# Fitting a nanobody to ALG13

A histidine near the end of a target helix sits at the center of this site, with methionines, glutamates and an asparagine nearby. The target is the UDP-N-acetylglucosamine transferase subunit ALG13 from Myxobolidae. Every structure and binding effect here, however believable, is computed rather than measured.

Target sequence: MIKSIFLTVGTTSFPELINAASSKKFCKMLKEMGIEEVTMQYGNGKTPNPHYYKSNDIKLNIFDFKNSITDDIQNCDIVICHAGSGSILEGLKHCKKLLVVINESLMNNHQIELAEKLASEEYLINCTIRNIQERFNEVFHNKLRQYHEVCDSKLGLYLTDYIKDISNSEHN

Starting nanobody: EVQLVESGGGLVQAGGSLRLSCAASGSISSANVVGWYRQAPGKQRVVVASIFYTGYKYYSNSVKGRFTISRDNAKNTVYLQMNSLKPEDTAVYYCWLRDEYNRDYWGQGTQVTVSS

Numbering runs sequentially along each chain, without an antibody scheme. The binder initially surrounds target His141 with Tyr37, Val47, Ser50, Phe52, Tyr58 and Trp96. Each trial makes substitutions in the template, the best design so far, and is compared with it.

## Tyr56Phe + Tyr58Arg

Q: What does Tyr56Phe + Tyr58Arg do in CDR2?

A: The pair is computed to be strongly unfavorable, with no reliable pose. In the template, these tyrosines hydrogen-bond to target Asn137 and Glu134, respectively. Both hydroxyls go, along with a ring lying against target His141, so either substitution could be responsible.

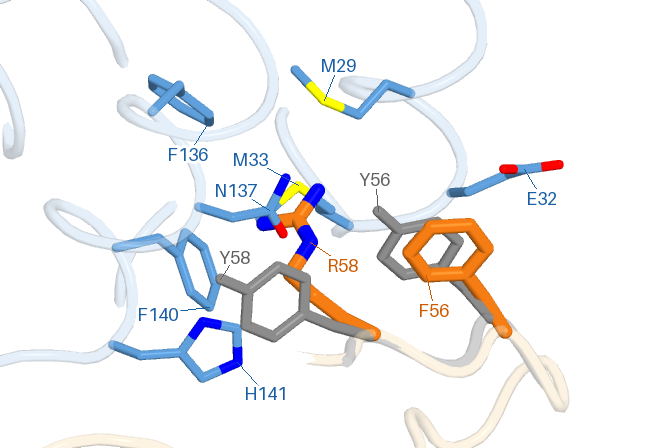
Tyr56Phe + Tyr58Arg overlaid on the template pose near target Met33, Asn137 and His141, with old side chains gray, new ones orange and target residues blue. Throughout, dashed lines are the polar contacts of just the one model drawn; some don't hold up in repeat predictions, and the text doesn't count them.

## Tyr58Ser + Arg98Trp + Asn102Trp

Q: How does Tyr58Ser + Arg98Trp + Asn102Trp fare?

A: It is computed to be very unfavorable, and placement becomes uncertain. Serine cannot cover target Asn137 and His141 as the ring does. The CDR3 tryptophans may also crowd target Met1 and Ile2.

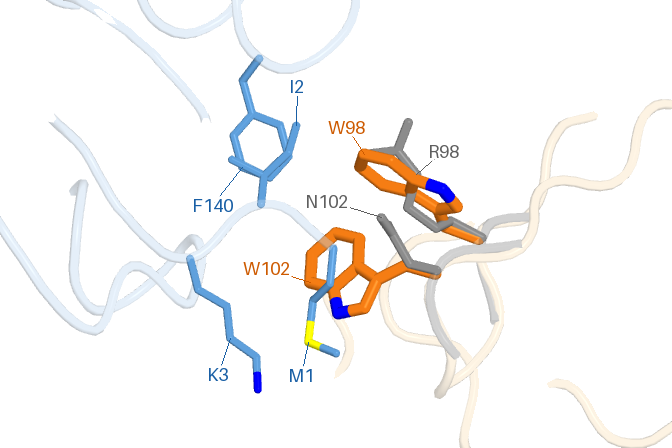
Arg98Trp + Asn102Trp overlaid on the template pose near target Met1, Ile2 and Phe140.

## Asn32Gln + Tyr53Arg + Tyr58Phe

Q: What follows from Asn32Gln + Tyr53Arg + Tyr58Phe?

A: This set is computed to be favorable and becomes the template. Binder Phe58 gives up the hydrogen bond to target Glu134 but still packs against Asn137 and His141, suggesting that the ring matters more than the hydroxyl. In CDR1, the longer Gln32 brushes target Ile2, Met33 and Phe140 as well as Met1. Binder position 53 trades a glancing contact with target Gly34 for one with Met1. No single substitution can claim the gain.

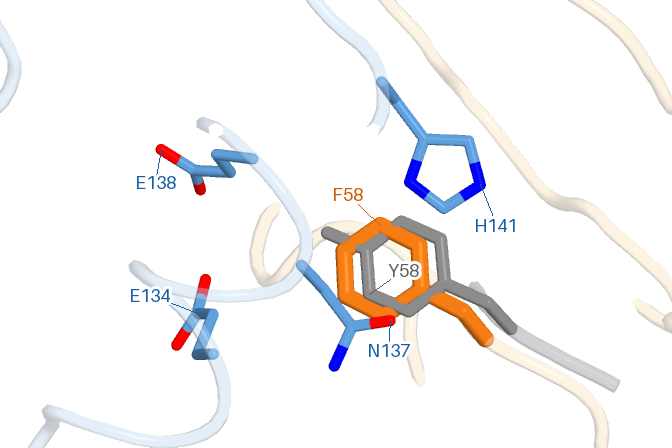
Tyr58Phe beside target Glu134, Asn137 and His141.

## Thr54Asn + Trp96His

Q: What about Thr54Asn + Trp96His?

A: The result is computed to be sharply unfavorable, without a dependable pose. Binder Thr54 hydrogen-bonds to the backbone of target Glu32, while Trp96 rests on target His141. Asparagine may misplace that bond, and histidine offers less packing surface.

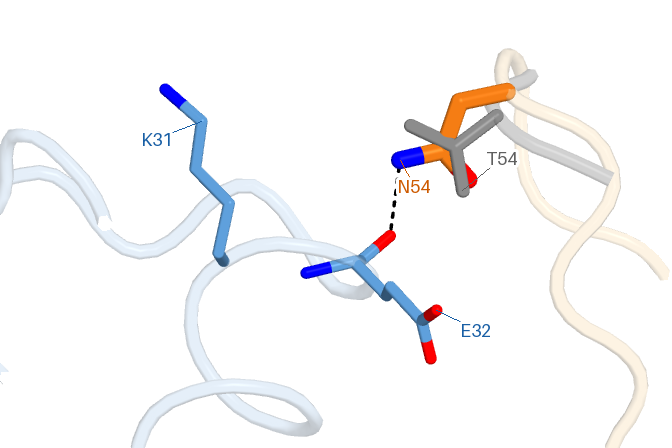
Thr54Asn beside target Lys31 and Glu32.

## Tyr56Pro + Phe58Tyr

Q: Where does Tyr56Pro + Phe58Tyr lead?

A: To a design computed to be far less favorable, with no settled pose. Binder Tyr56 spans target Met29, Glu32 and Met33 and bonds to Asn137; proline lacks that reach and constrains the backbone. Since the starting binder accommodates Tyr58, proline is the likelier cause.

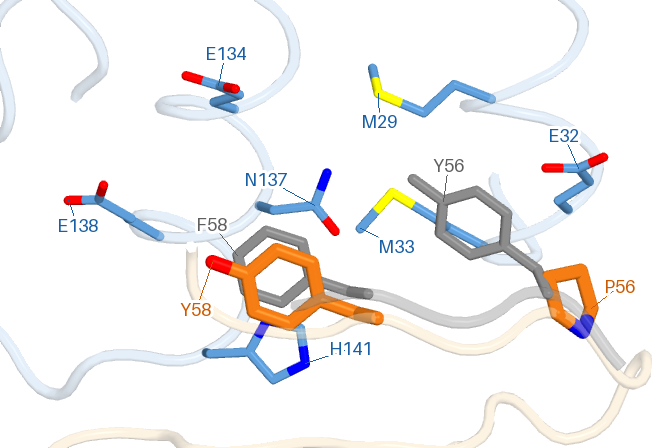
Tyr56Pro + Phe58Tyr near target Met29, Met33, Asn137 and His141.

## Phe52Ala + Tyr56Ile

Q: What happens with Phe52Ala + Tyr56Ile?

A: Predicted binding turns markedly unfavorable, and no trustworthy pose emerges. Binder Phe52 nestles against target Met33, Phe140 and His141, with Tyr56 also covering Met33. Removing both rings probably leaves this largely nonpolar patch poorly filled.

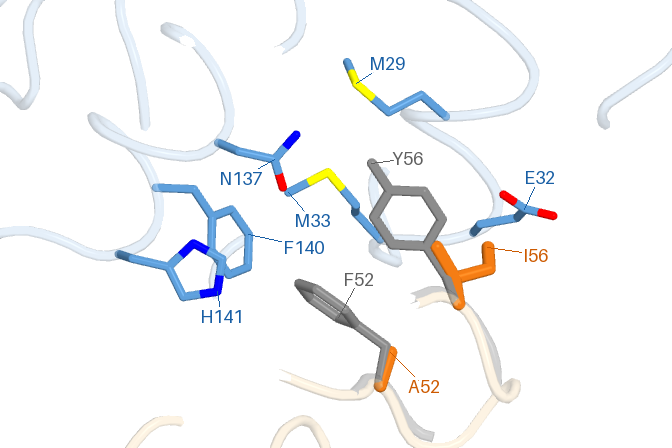
Phe52Ala + Tyr56Ile overlaid on the template pose near target Met33, Phe140 and His141.

## Phe52Met + Phe58Arg + Asn102Val

Q: How does Phe52Met + Phe58Arg + Asn102Val compare?

A: The combination is computed to be heavily unfavorable, its placement unresolved. Flexible chains replace two rings against target His141, perhaps weakening the fit. Valine also alters the binder's contact with target Met1.

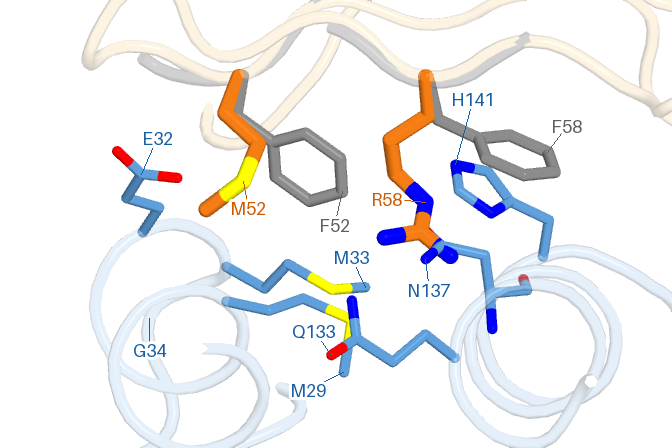
Phe52Met + Phe58Arg overlaid on the template pose near target Met33, Asn137 and His141.

## Thr54His + Tyr101Met

Q: What is the effect of Thr54His + Tyr101Met?

A: This trial is computed to be strongly unfavorable. Binder His54 only grazes target Glu32, losing threonine's packing and backbone hydrogen bond. Binder position 101 skims target Met1 before and after, so the loss at 54 is the more plausible explanation.

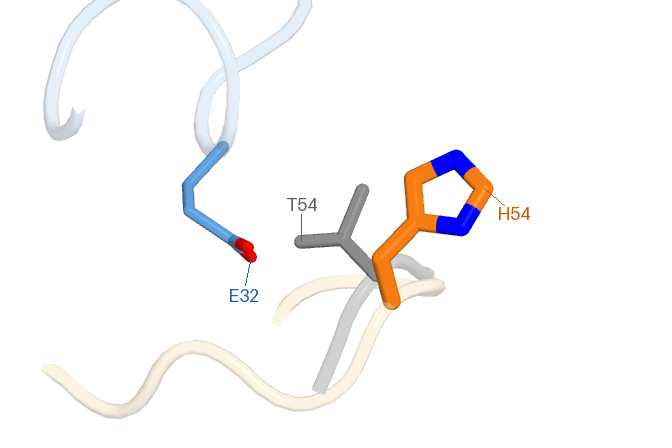
Thr54His beside target Glu32.

## Phe52Tyr + Tyr56Phe

Q: What comes of moving a hydroxyl through Phe52Tyr + Tyr56Phe?

A: The exchange is computed to be very unfavorable, and the pose is in doubt. Binder position 56 can no longer donate its hydrogen bond to target Asn137, while position 52 brings a polar group toward target Met33 and Phe140. Keeping both rings is apparently not enough.

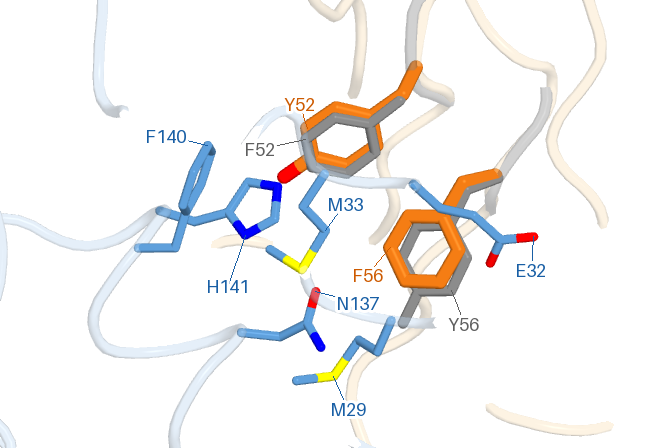
Phe52Tyr + Tyr56Phe overlaid on the template pose near target Met33, Asn137 and Phe140.

## Thr54Ser + Asp99Thr

Q: How does the binder respond to Thr54Ser + Asp99Thr?

A: The pair is computed to be favorable, and both substitutions carry forward. Binder Ser54 preserves the packing and backbone bond at target Glu32, so threonine's methyl seems dispensable. Binder position 99 has no lasting target contact in either form, while Phe58 gains packing against target Glu134. These contacts do not reveal which substitution helps.

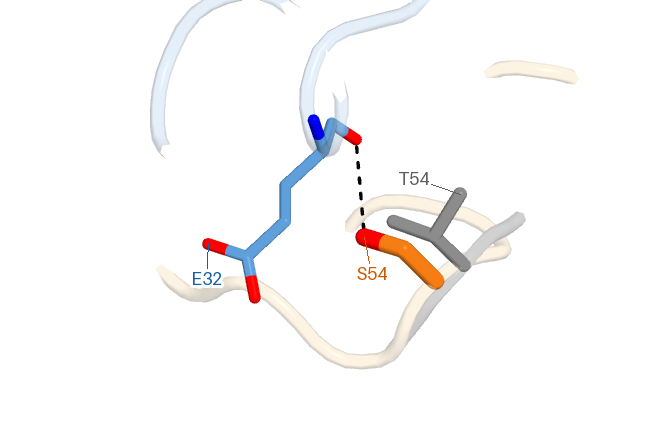
Thr54Ser beside target Glu32.

## Ser50Thr + Phe58Thr + Asn102Ile

Q: What does Ser50Thr + Phe58Thr + Asn102Ile bring?

A: A large unfavorable shift is computed, with no credible pose. Binder Ser50 hydrogen-bonds to target His141, where an added methyl may crowd the fit. Threonine at 58 removes a ring from the same histidine, and Ile102 changes the side chain facing target Met1.

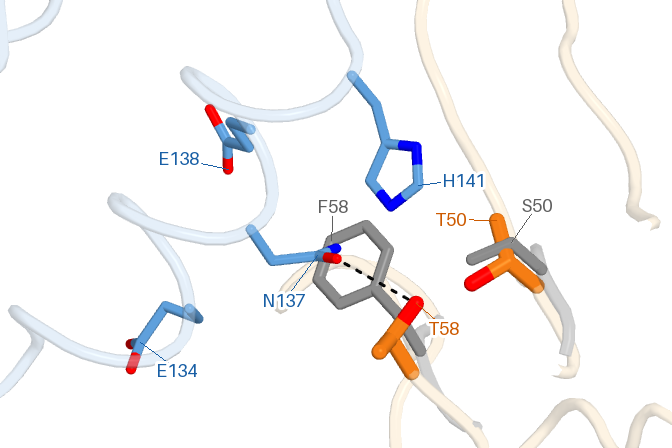
Ser50Thr + Phe58Thr near target Glu134, Asn137 and His141.

## Val33Leu + Phe52Leu + Ser54Leu

Q: How do the leucines of Val33Leu + Phe52Leu + Ser54Leu fare?

A: Together they are computed to be deeply unfavorable, leaving the binder without a clear position. Leucine lacks both the flat face of Phe52 and the hydroxyl of Ser54. Binder Val33 only brushes target His141, so its part is hard to judge.

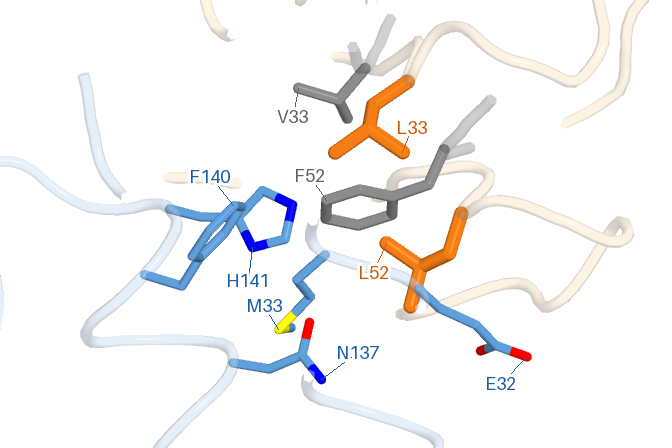
Val33Leu + Phe52Leu near target Met33, Phe140 and His141.

## Ser50Asn + Asn102Ile

Q: And Ser50Asn + Asn102Ile?

A: This variant is computed to be much less favorable and has no reliable pose. Asparagine can hydrogen-bond, but may be too long to replace serine beside target His141. Both replacements of binder Ser50 so far come with Asn102Ile, however, so the trouble could instead lie near target Met1.

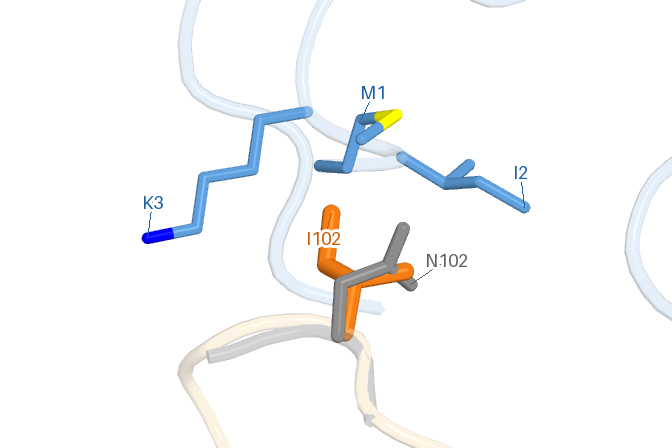
Asn102Ile overlaid on the template pose near target Met1, Ile2 and Lys3.

## Arg98Leu + Asp104Asn

Q: What does Arg98Leu + Asp104Asn do in CDR3?

A: Computed to be favorable, it supplies the new template. Binder Arg98 only grazes target Ile2 and Phe140, whereas Leu98 packs against Ile2, a sensible nonpolar match. Binder position 104 stays out of steady contact, though its contribution cannot be excluded. Elsewhere, binder Gln32 gains a bond to the backbone of target Met33, while binder Phe58 and Asn61 stop packing against target Glu134.

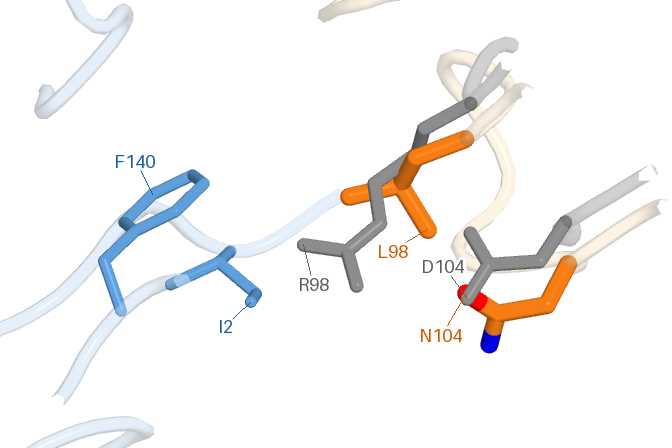
Arg98Leu + Asp104Asn with target Ile2 and Phe140.

## Ser54Lys + Tyr56Arg

Q: What happens when Ser54Lys + Tyr56Arg puts positive charges near target Glu32?

A: The outcome is computed to be severely unfavorable, with uncertain placement. Salt bridges look possible, but the template uses a short backbone bond at Glu32 and a ring across target Met29 and Met33. Long charged chains probably reproduce neither.

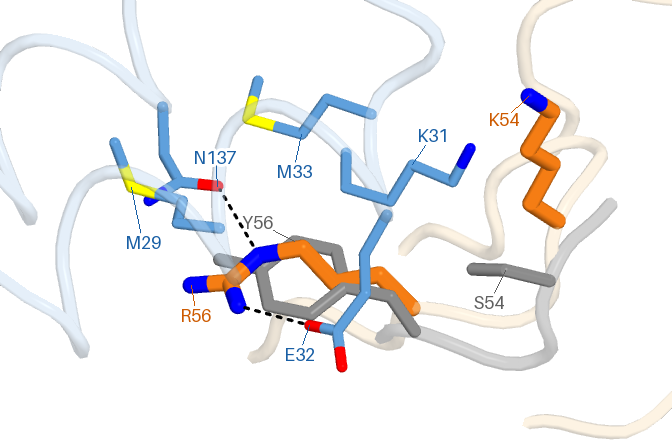
Ser54Lys + Tyr56Arg near target Met29, Glu32, Met33 and Asn137.

## Phe52Trp + Glu100Pro + Tyr101Lys

Q: How does Phe52Trp + Glu100Pro + Tyr101Lys turn out?

A: It is computed to be strongly unfavorable. Binder Trp52 keeps phenylalanine's packing partners, Pro100 still skims target Met1, and Lys101 loses its slight contact there. Binder Asn102 gains a bond to that methionine's backbone, but Gln32 loses its bonds to target Ile2 and Met33, and Tyr56 leaves target Met29. The larger ring or an altered CDR3 may displace these neighbors.

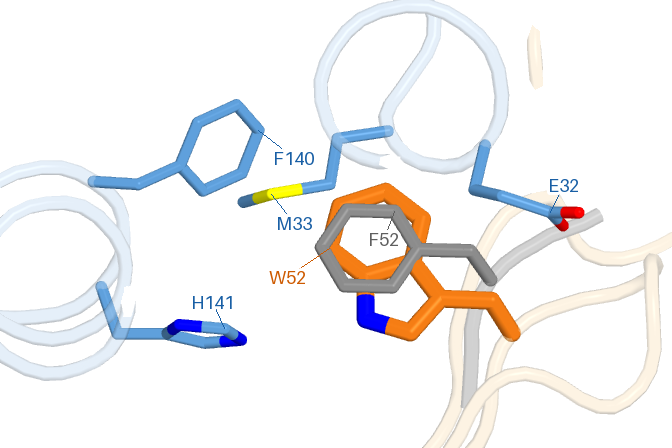
Phe52Trp beside target Met33, Phe140 and His141.

## What the target wants

The best design carries Asn32Gln + Tyr53Arg + Thr54Ser + Tyr58Phe + Arg98Leu + Asp99Thr + Asp104Asn. It is computed to be far more favorable than the start, with a confidently predicted interface.

Final nanobody: EVQLVESGGGLVQAGGSLRLSCAASGSISSAQVVGWYRQAPGKQRVVVASIFRSGYKFYSNSVKGRFTISRDNAKNTVYLQMNSLKPEDTAVYYCWLLTEYNRNYWGQGTQVTVSS

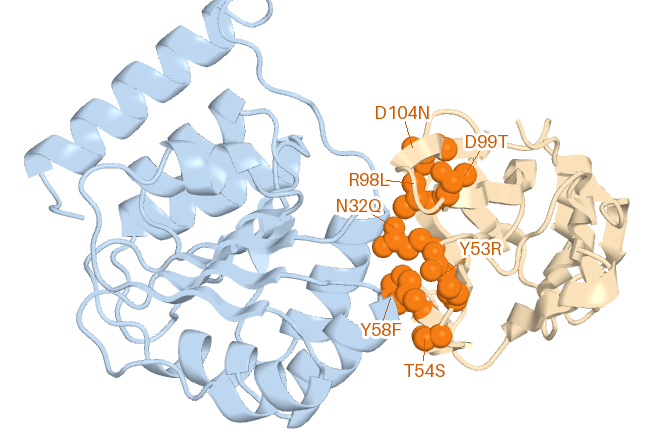
The final complex, with the target pale blue, the binder pale orange and substituted side chains as orange spheres.

The predictions favor enclosing target His141 with binder Phe52, Phe58, Trp96 and Val47, with hydrogen bonds from Ser50 and Tyr37. They favor Tyr56 to cover the target's Met29 and Met33 and bond to Asn137, and a small hydroxyl side chain at binder position 54 for the backbone of target Glu32.

Toward the target's N-terminus, the favored binder has Gln32 bonding to the backbone, Leu98 against Ile2 and Asn102 against Met1. Framework Gln44 and Asn61 add modelled bonds to target Glu122 and Glu134.

The predictions argue against replacing Phe52 or Tyr56, removing the ring at 58, enlarging 50, going beyond serine or threonine at 54, or putting hydrophobic residues at 102. Because every trial combines substitutions, each of these preferences remains an inference.